# Reshaping a nanobody against a LiaF domain-containing protein

The target was a LiaF domain-containing protein from Nonomuraea, possibly a single domain of it, and the binder was a nanobody. All structures here were modeled, and every verdict on binding is a prediction drawn from those models rather than a measurement.

Target: MSASRRPAAIERQVIHSKFSKVVRKGRWVASRHTALSAWFGALIIDLSDAVLPGREISIHADAMFSKVIVRVPENAQVVDEGSSLFGKRNVTAGSTGDGPLIRVLGTSRFSKVIVTRGKDDWNLH

Starting nanobody: EVQLVESGGGLVQPGGSLRLSCAASGRTDSIEFIGWFRQAPGQEREFVALIIWSNDITDYSDSAKGRFTISRDNAKNTVYLQMNSLKPEDTGVYFCAARLEDSDYRMYWGQGTQVTVSS

The two are predicted to dock like this:
């Protein structure tokens, strides 16, 4: 009975950045579906060393006057389905291996959304 | 850095109007936007309106649309918030805030001006 239940945080998670800088990096436990909400701030999500819950995860990033950075494993397969208004999306799509599938969705306004690969120490100043 | 000074707050009856002013000084040549935010006691600071410095494009919260108007003067260092049809829910401290183009998303805040809407 109890062994069949999955904690809500593993299945879905919401990460907010309001007027602040929020960083997730290292060996943190990522959710299957993550909603990023950045609002007049910066939100940095590093999945390169994260514990992933499966072979497919989704990142739904909504941003307003914000910077959102998602670093993915080098071998990740990235599908970008997001959009922007009055901003930029620099998303490294496609595949460099047969690693996890990472679907990036959501909308941004007056924001910069960056999805990049590797383990380079990329910090928001 | 940029310094921001708000004025124009006060006590007003429901349905009334107020005009807030925000005077900017310092590194005004690098401003990305100036906006208005407000905070009621026990609540988080919320976005009201902003104006983008380079092209005068404006954006409003849902609660402000149709009632509030943000503008700037010809000197381009003062931003106004015209607030019409005020409601008790608009009560709070109104902060002027700016972000500079070359900052790391840092916000510069004024000290705030109180707006109270009550009968």
């Amino acid at each position: 009975m109890s062994a069949s239940r999955r904690p809500a945080a593993i299945e879905r998670q919401v990460i907010h950045s309001k007027f602040s800088k929020v960083v997730r990096k290292g060996r943190w436990v990522a959710s299957r579906h993550t909603a990023l909400s950045a609002w007049f701030g910066a939100l940095i999500i590093d999945l390169s060393d994260a514990v992933l819950p499966g072979r497919e995860i989704s990142i739904h990033a909504d941003a307003m006057f914000s910077k959102v950075i998602v670093r993915v494993p080098e071998n990740a397969q990235v599908v970008d389905e997001g959009s922007s208004l009055f901003g930029k999306r620099n998303v490294t799509a496609g595949s460099t291996g047969d690693g996890p599938l990472i679907r990036v969705l959501g909308t941004s306004r007056f924001s910069k959304v960056i999805v990049t690969r590797g383990k380079d120490d990329w910090n928001l100043h | 850095e940029v310094q921001l000074v708000e004025s124009g707050g006060g006590l007003v009856q429901p349905g009334g109007s107020l005009r807030l002013s925000c005077a900017a000084s310092g590194r005004t040549d690098s401003i990305e936007f100036i906006g208005w935010f407000r905070q009621a006691p026990g609540q988080e600071r919320e976005f009201v309106a902003l104006i983008i410095w380079s092209n005068d494009i404006t954006d409003y919260s849902d609660s402000a649309k149709g009632r509030f108007t943000i503008s700037r003067d010809n000197a381009k260092n003062t931003v106004y918030l015209q607030m019409n049809s005020l409601k008790p829910e608009d009560t709070g401290v109104y902060f002027c805030a700016a972000r500079l183009e070359d900052s790391d998303y840092r916000m510069y805040w004024g000290q705030g001006t109180q707006v109270t809407v009550s009968s």

Residues are numbered sequentially along each chain, not by an antibody scheme.

The starting design sat against target loops rich in phenylalanine. The nanobody's Phe33 (CDR1) and Leu50 (CDR2) met target Phe40 and Phe65, while its Ile52 lay against Phe65 and Phe110. From the framework, Phe37, Phe47 and Trp109 together covered target Phe19, Trp39, Phe40 and Met64.

The binder's Glu44 and Asp59 formed salt bridges with target Lys18 and Arg109, respectively. In CDR3, Arg99 hydrogen-bonded to the backbone of target Phe65, and Tyr105 rested on target Gly41, Ser66 and Lys67. Each mutant was made from, and compared with, the best design up to that point, called the working design.

## 1. Y105R

Y105R, in CDR3, was predicted to diminish binding. The tyrosine had lain across target Gly41, Ser66 and Lys67, but with arginine the complex could not be modeled with confidence. Trading a flat ring for a flexible, positive side chain near a target lysine may have spoiled the fit. Tyr105 stayed.

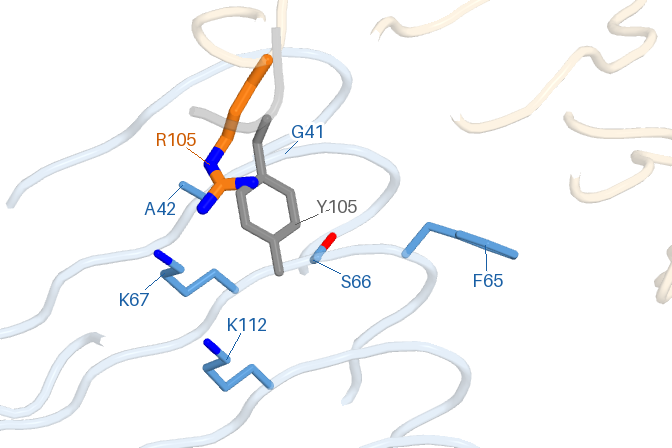
Y105R near target Gly41, Ser66 and Lys67, with the old side chain in gray, the new one in orange and target residues in blue. Dashes in these pictures mark polar contacts in a single prediction; the discussion ignores those that don't recur across predictions.

## 2. R99K

With R99K in CDR3, the nanobody was predicted to bind more weakly. Lysine kept the charge but lost arginine's hydrogen bond to the backbone of target Phe65 and found no lasting partner.

Elsewhere, binder Leu50 lost touch with target Phe40. Binder Arg45 and Ile57 gained contacts with target Phe19 and Phe86, respectively, and binder Asp104 paired with target Lys67, apparently without making up the loss. Charge alone seemed insufficient at position 99, and arginine was retained.

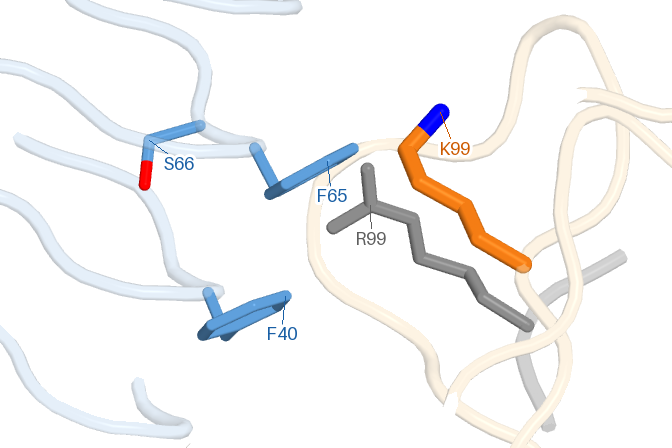
R99K beside target Phe40, Phe65 and Ser66.

## 3. I57E

The CDR2 replacement I57E was predicted to be harmful. Isoleucine had only grazed target Phe86 and Phe110, and glutamate brushed Phe86 alone. Such faint contacts explain little, though a negative charge may have been unwelcome beside these nonpolar rings. The working design was unchanged.

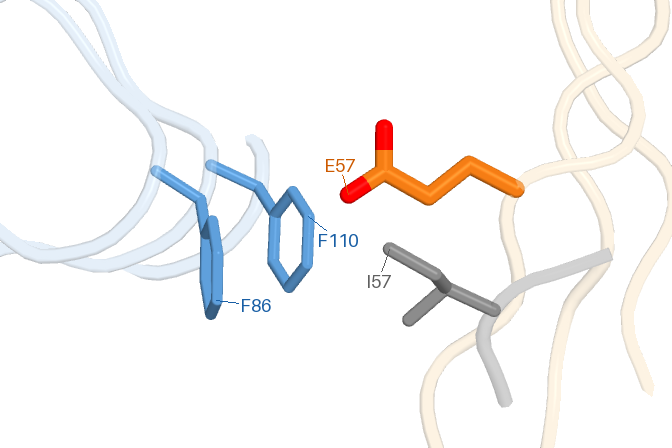
I57E near target Phe86 and Phe110.

## 4. R99N

Predicted binding was weaker with R99N. The model gave no reliable placement for this mutant, so its contacts could not be read. Asparagine can donate hydrogen bonds, but it was probably too short to reach the backbone of target Phe65 as arginine had. The replacement was dropped.

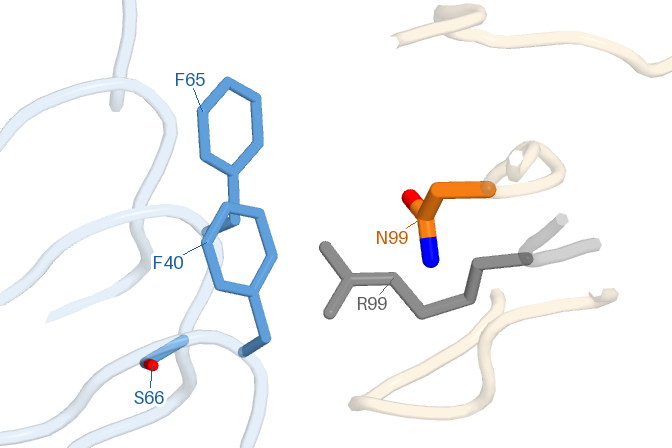
R99N with target Phe40, Phe65 and Ser66.

## 5. R99Y

R99Y was predicted to be strongly deleterious. Again the arrangement of the complex was uncertain. An aromatic ring might seem suited to the target's phenylalanines, but lysine, asparagine and tyrosine had all fallen short here. That suggested a need for arginine's long reach and hydrogen-bonding tip, and Arg99 remained.

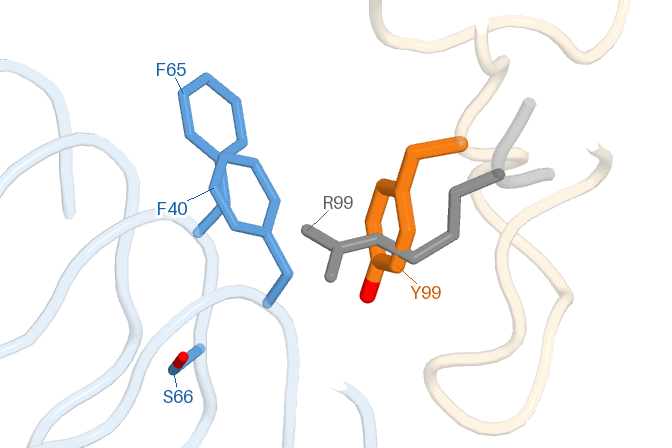
R99Y next to target Phe40, Phe65 and Ser66.

## 6. D102N

D102N, in CDR3, was predicted to be neutral. Neither aspartate nor asparagine engaged the target consistently, so removing the charge presumably had little to disturb. The working design kept Asp102.

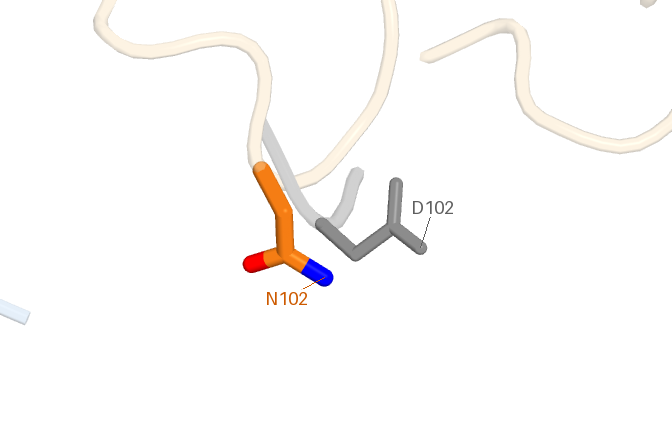
D102N, with no target residue close enough to be drawn.

## 7. D56G

Predicted binding was about the same with D56G in CDR2. This position made no persistent contact with the target before or after, which probably explains why the whole side chain could go. With no clear gain, the replacement was not adopted.

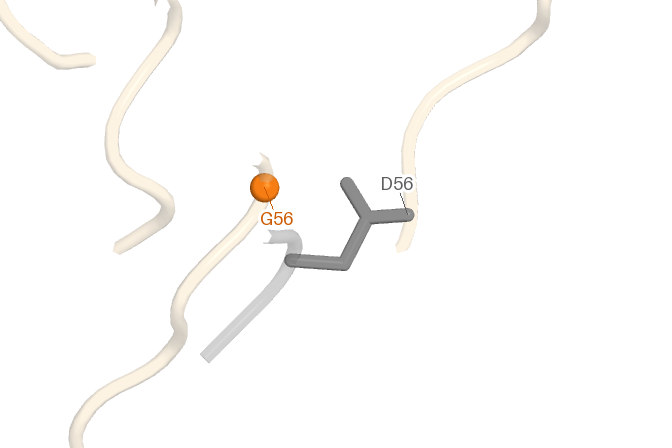
D56G, with no target residue within drawing range.

## 8. I57V

I57V was predicted to be harmless. The shorter valine gave up isoleucine's glancing contacts with target Phe86 and Phe110, so these seemed to contribute little. That also pointed to the added charge, more than lost packing, as the likely trouble with glutamate. Ile57 was left in place.

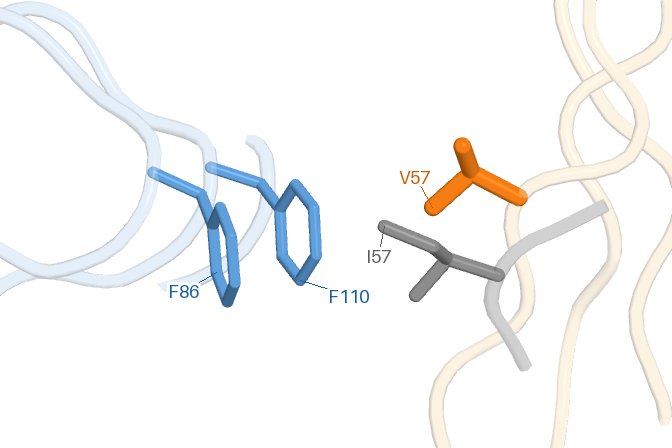
I57V alongside target Phe86 and Phe110.

## 9. D59V

D59V, in CDR2, was predicted to boost binding. Aspartate's salt bridge with target Arg109 disappeared, and valine instead nestled against target Phe65 and Phe110. Binder Tyr105 also shifted, leaving target Lys67 and picking up Ser20 and Lys21.

An exposed salt bridge often earns little, because water already satisfies both charges. Covering the aromatic rings with a small hydrophobic side chain was plausibly worth more. This mutant became the working design.

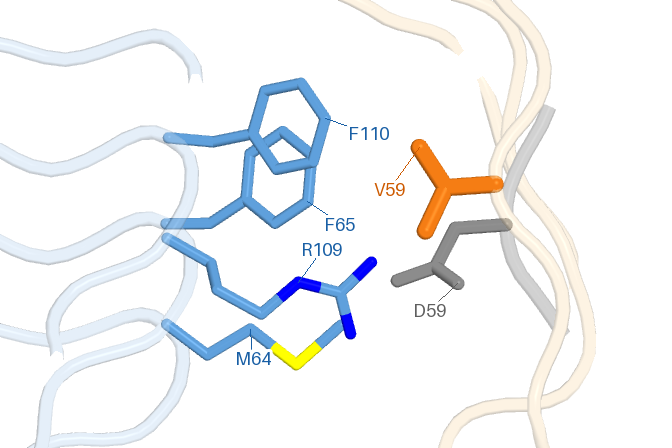
D59V among target Met64, Phe65, Arg109 and Phe110.

## 10. F33D

The nanobody was predicted to bind much more weakly with F33D in CDR1. Phenylalanine had pressed against target Phe40 and Phe65, whereas aspartate only skimmed Phe65. Binder Tyr105 also lost its contact with target Ser20. The replacement likely cost twice, by removing a large nonpolar surface and by placing a charge in an oily cluster. Phe33 stayed.

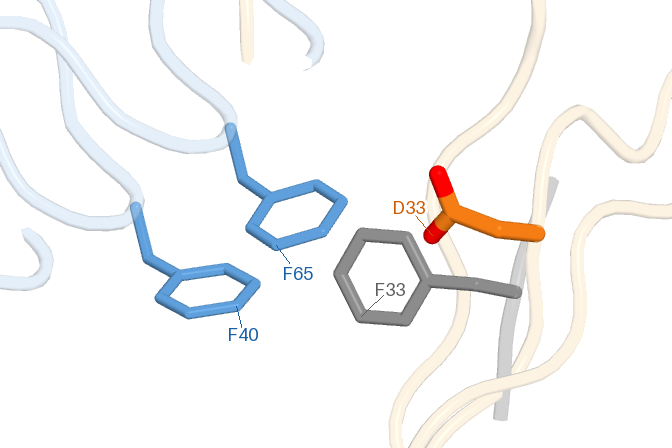
F33D facing target Phe40 and Phe65.

## 11. L50M

In CDR2, L50M was predicted to be deleterious. Methionine touched target Phe40 and Phe65 just as leucine had, so the contacts do not explain the result. Perhaps the unbranched, more flexible chain filled the space less snugly. Leucine was kept.

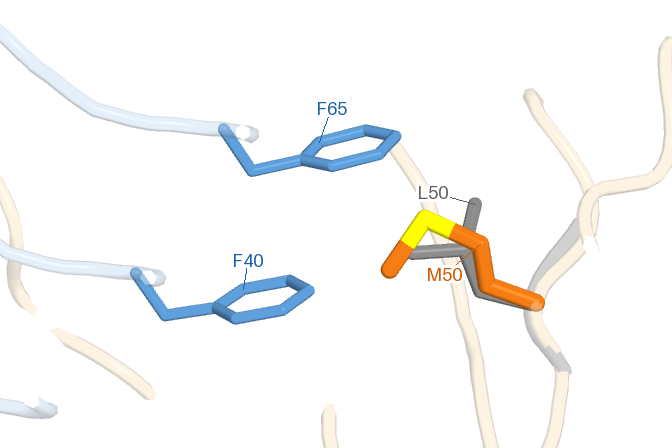
L50M against target Phe40 and Phe65.

## 12. D104E

The CDR3 replacement D104E left predicted binding essentially unchanged. In the working design, Asp104 formed a salt bridge with target Lys67. The longer glutamate paired with target Lys21 instead, while still lying against Lys67. Exchanging one charged partner for another appeared to be an even trade, and it was not carried forward.

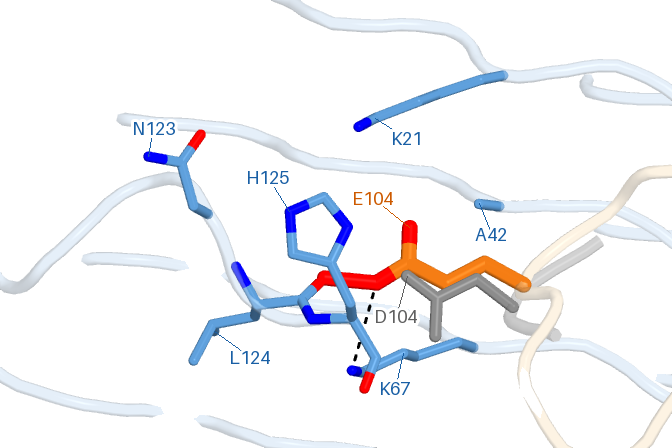
D104E near target Lys21, Ala42 and Lys67.

## 13. F33I

F33I was predicted to diminish binding. Isoleucine still reached target Phe40 and Phe65, while binder Tyr105 moved from target Ser20 and Lys21 back to Lys67. The predicted loss was smaller than with aspartate, suggesting that hydrophobicity supplied part of what position 33 needed and that the broad ring supplied more. The working design held on to Phe33.

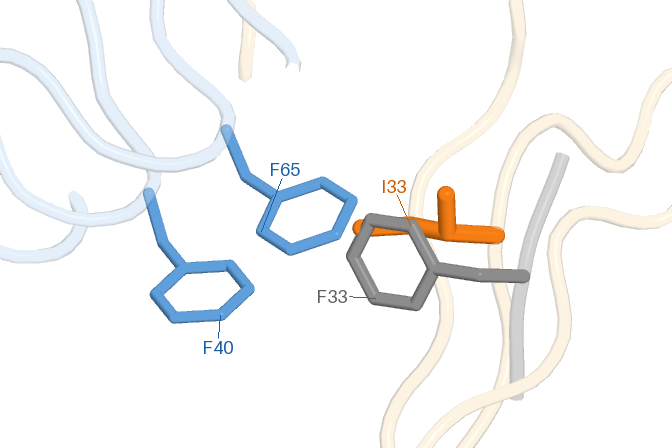
F33I beside target Phe40 and Phe65.

## 14. L50F

Predicted binding was far weaker with L50F. Like leucine, the new ring contacted target Phe40 and Phe65, so no lost partner accounted for the drop. A bulky, rigid side chain may have crowded a space that leucine already filled well. The mutant was set aside.

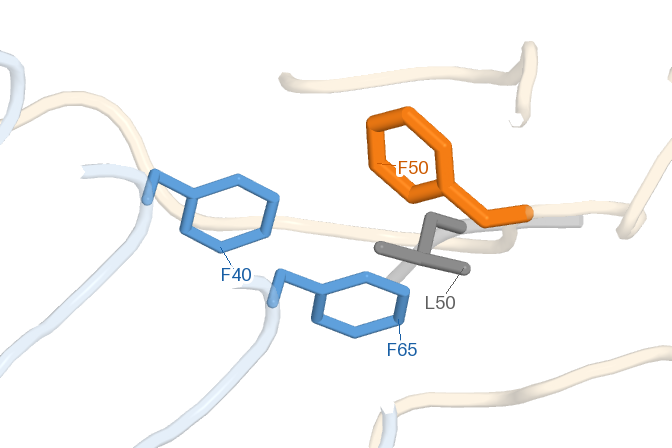
L50F with target Phe40 and Phe65.

## 15. L50Y

L50Y was predicted to be very harmful. Where leucine had sat against target Phe40 and Phe65, tyrosine yielded no dependable model of the complex. Together with methionine and phenylalanine, this suggested that position 50 depended on leucine's compact, branched shape. Leu50 remained.

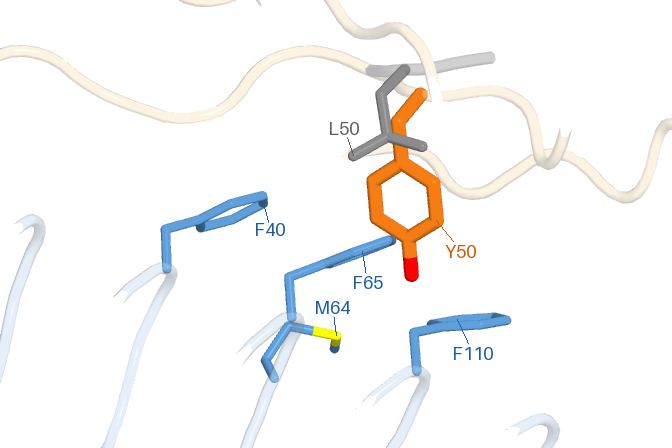
L50Y amid target Phe40, Met64, Phe65 and Phe110.

## 16. D104L

With D104L, the nanobody was predicted to bind more tightly. Leucine gave up the salt bridge to target Lys67 and settled against Lys21, Ala42 and Lys67, all on target strands.

Lysine is charged only at its tip, and the rest of its side chain is hydrocarbon. Those stems and the alanine plausibly formed a nonpolar patch that suited leucine better than either acidic residue. The replacement joined the working design.

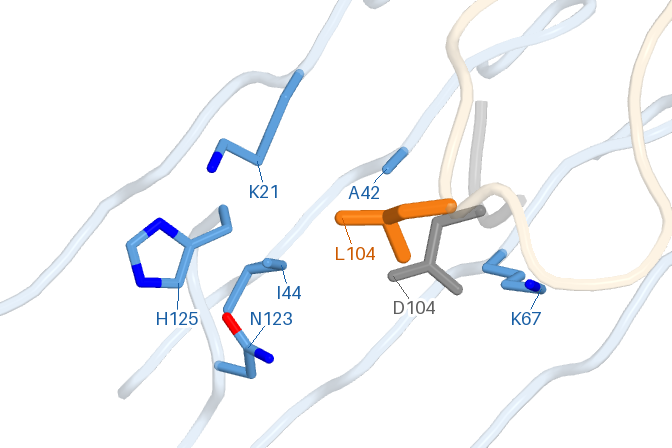
D104L near target Lys21, Ala42, Ile44 and Lys67.

## The final design

The best design overall was D59V/D104L, which was predicted to bind much more tightly than the starting nanobody. Its modeled interface was moderately confident.

Final nanobody: EVQLVESGGGLVQPGGSLRLSCAASGRTDSIEFIGWFRQAPGQEREFVALIIWSNDITVYSDSAKGRFTISRDNAKNTVYLQMNSLKPEDTGVYFCAARLEDSLYRMYWGQGTQVTVSS

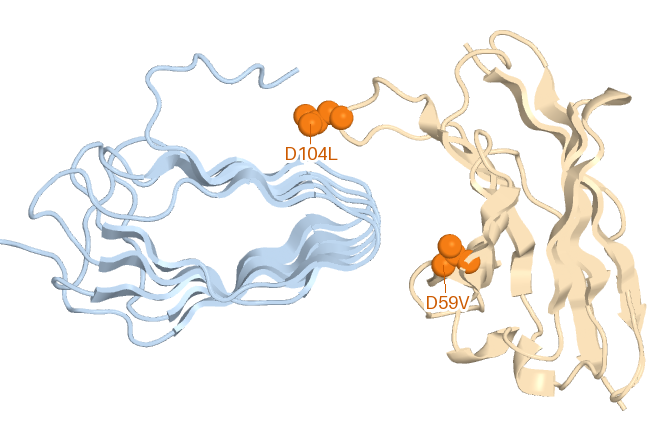
The whole final complex, with the target in pale blue, the binder in pale orange and the side chains that differ from the start as orange spheres.

## What this target wants from a binder

The predictions favored close hydrophobic cover for the target's Phe19, Phe40, Phe65 and Phe110. On the binder, that meant an aromatic ring at position 33, leucine at 50 and a small nonpolar residue such as valine at 59. Binder Phe37, Phe47, Ile52, Met107 and Trp109 completed this cover in the final model, though none was varied.

In CDR3, the predictions favored arginine at 99 for its hydrogen bond to the target's Phe65 backbone, leucine at 104 for the patch around target Ala42, and tyrosine over arginine at 105. At both 59 and 104, nonpolar packing was predicted to beat a salt bridge, although the bridge from binder Glu44 to target Lys18 went untested.

The changes to avoid, by these predictions, were acidic residues at binder positions 33 and 57, a smaller aliphatic residue at 33, methionine or aromatic rings at 50, and lysine, asparagine or tyrosine at 99. Positions 56 and 102 lay off the interface, and the replacements tried there made little predicted difference.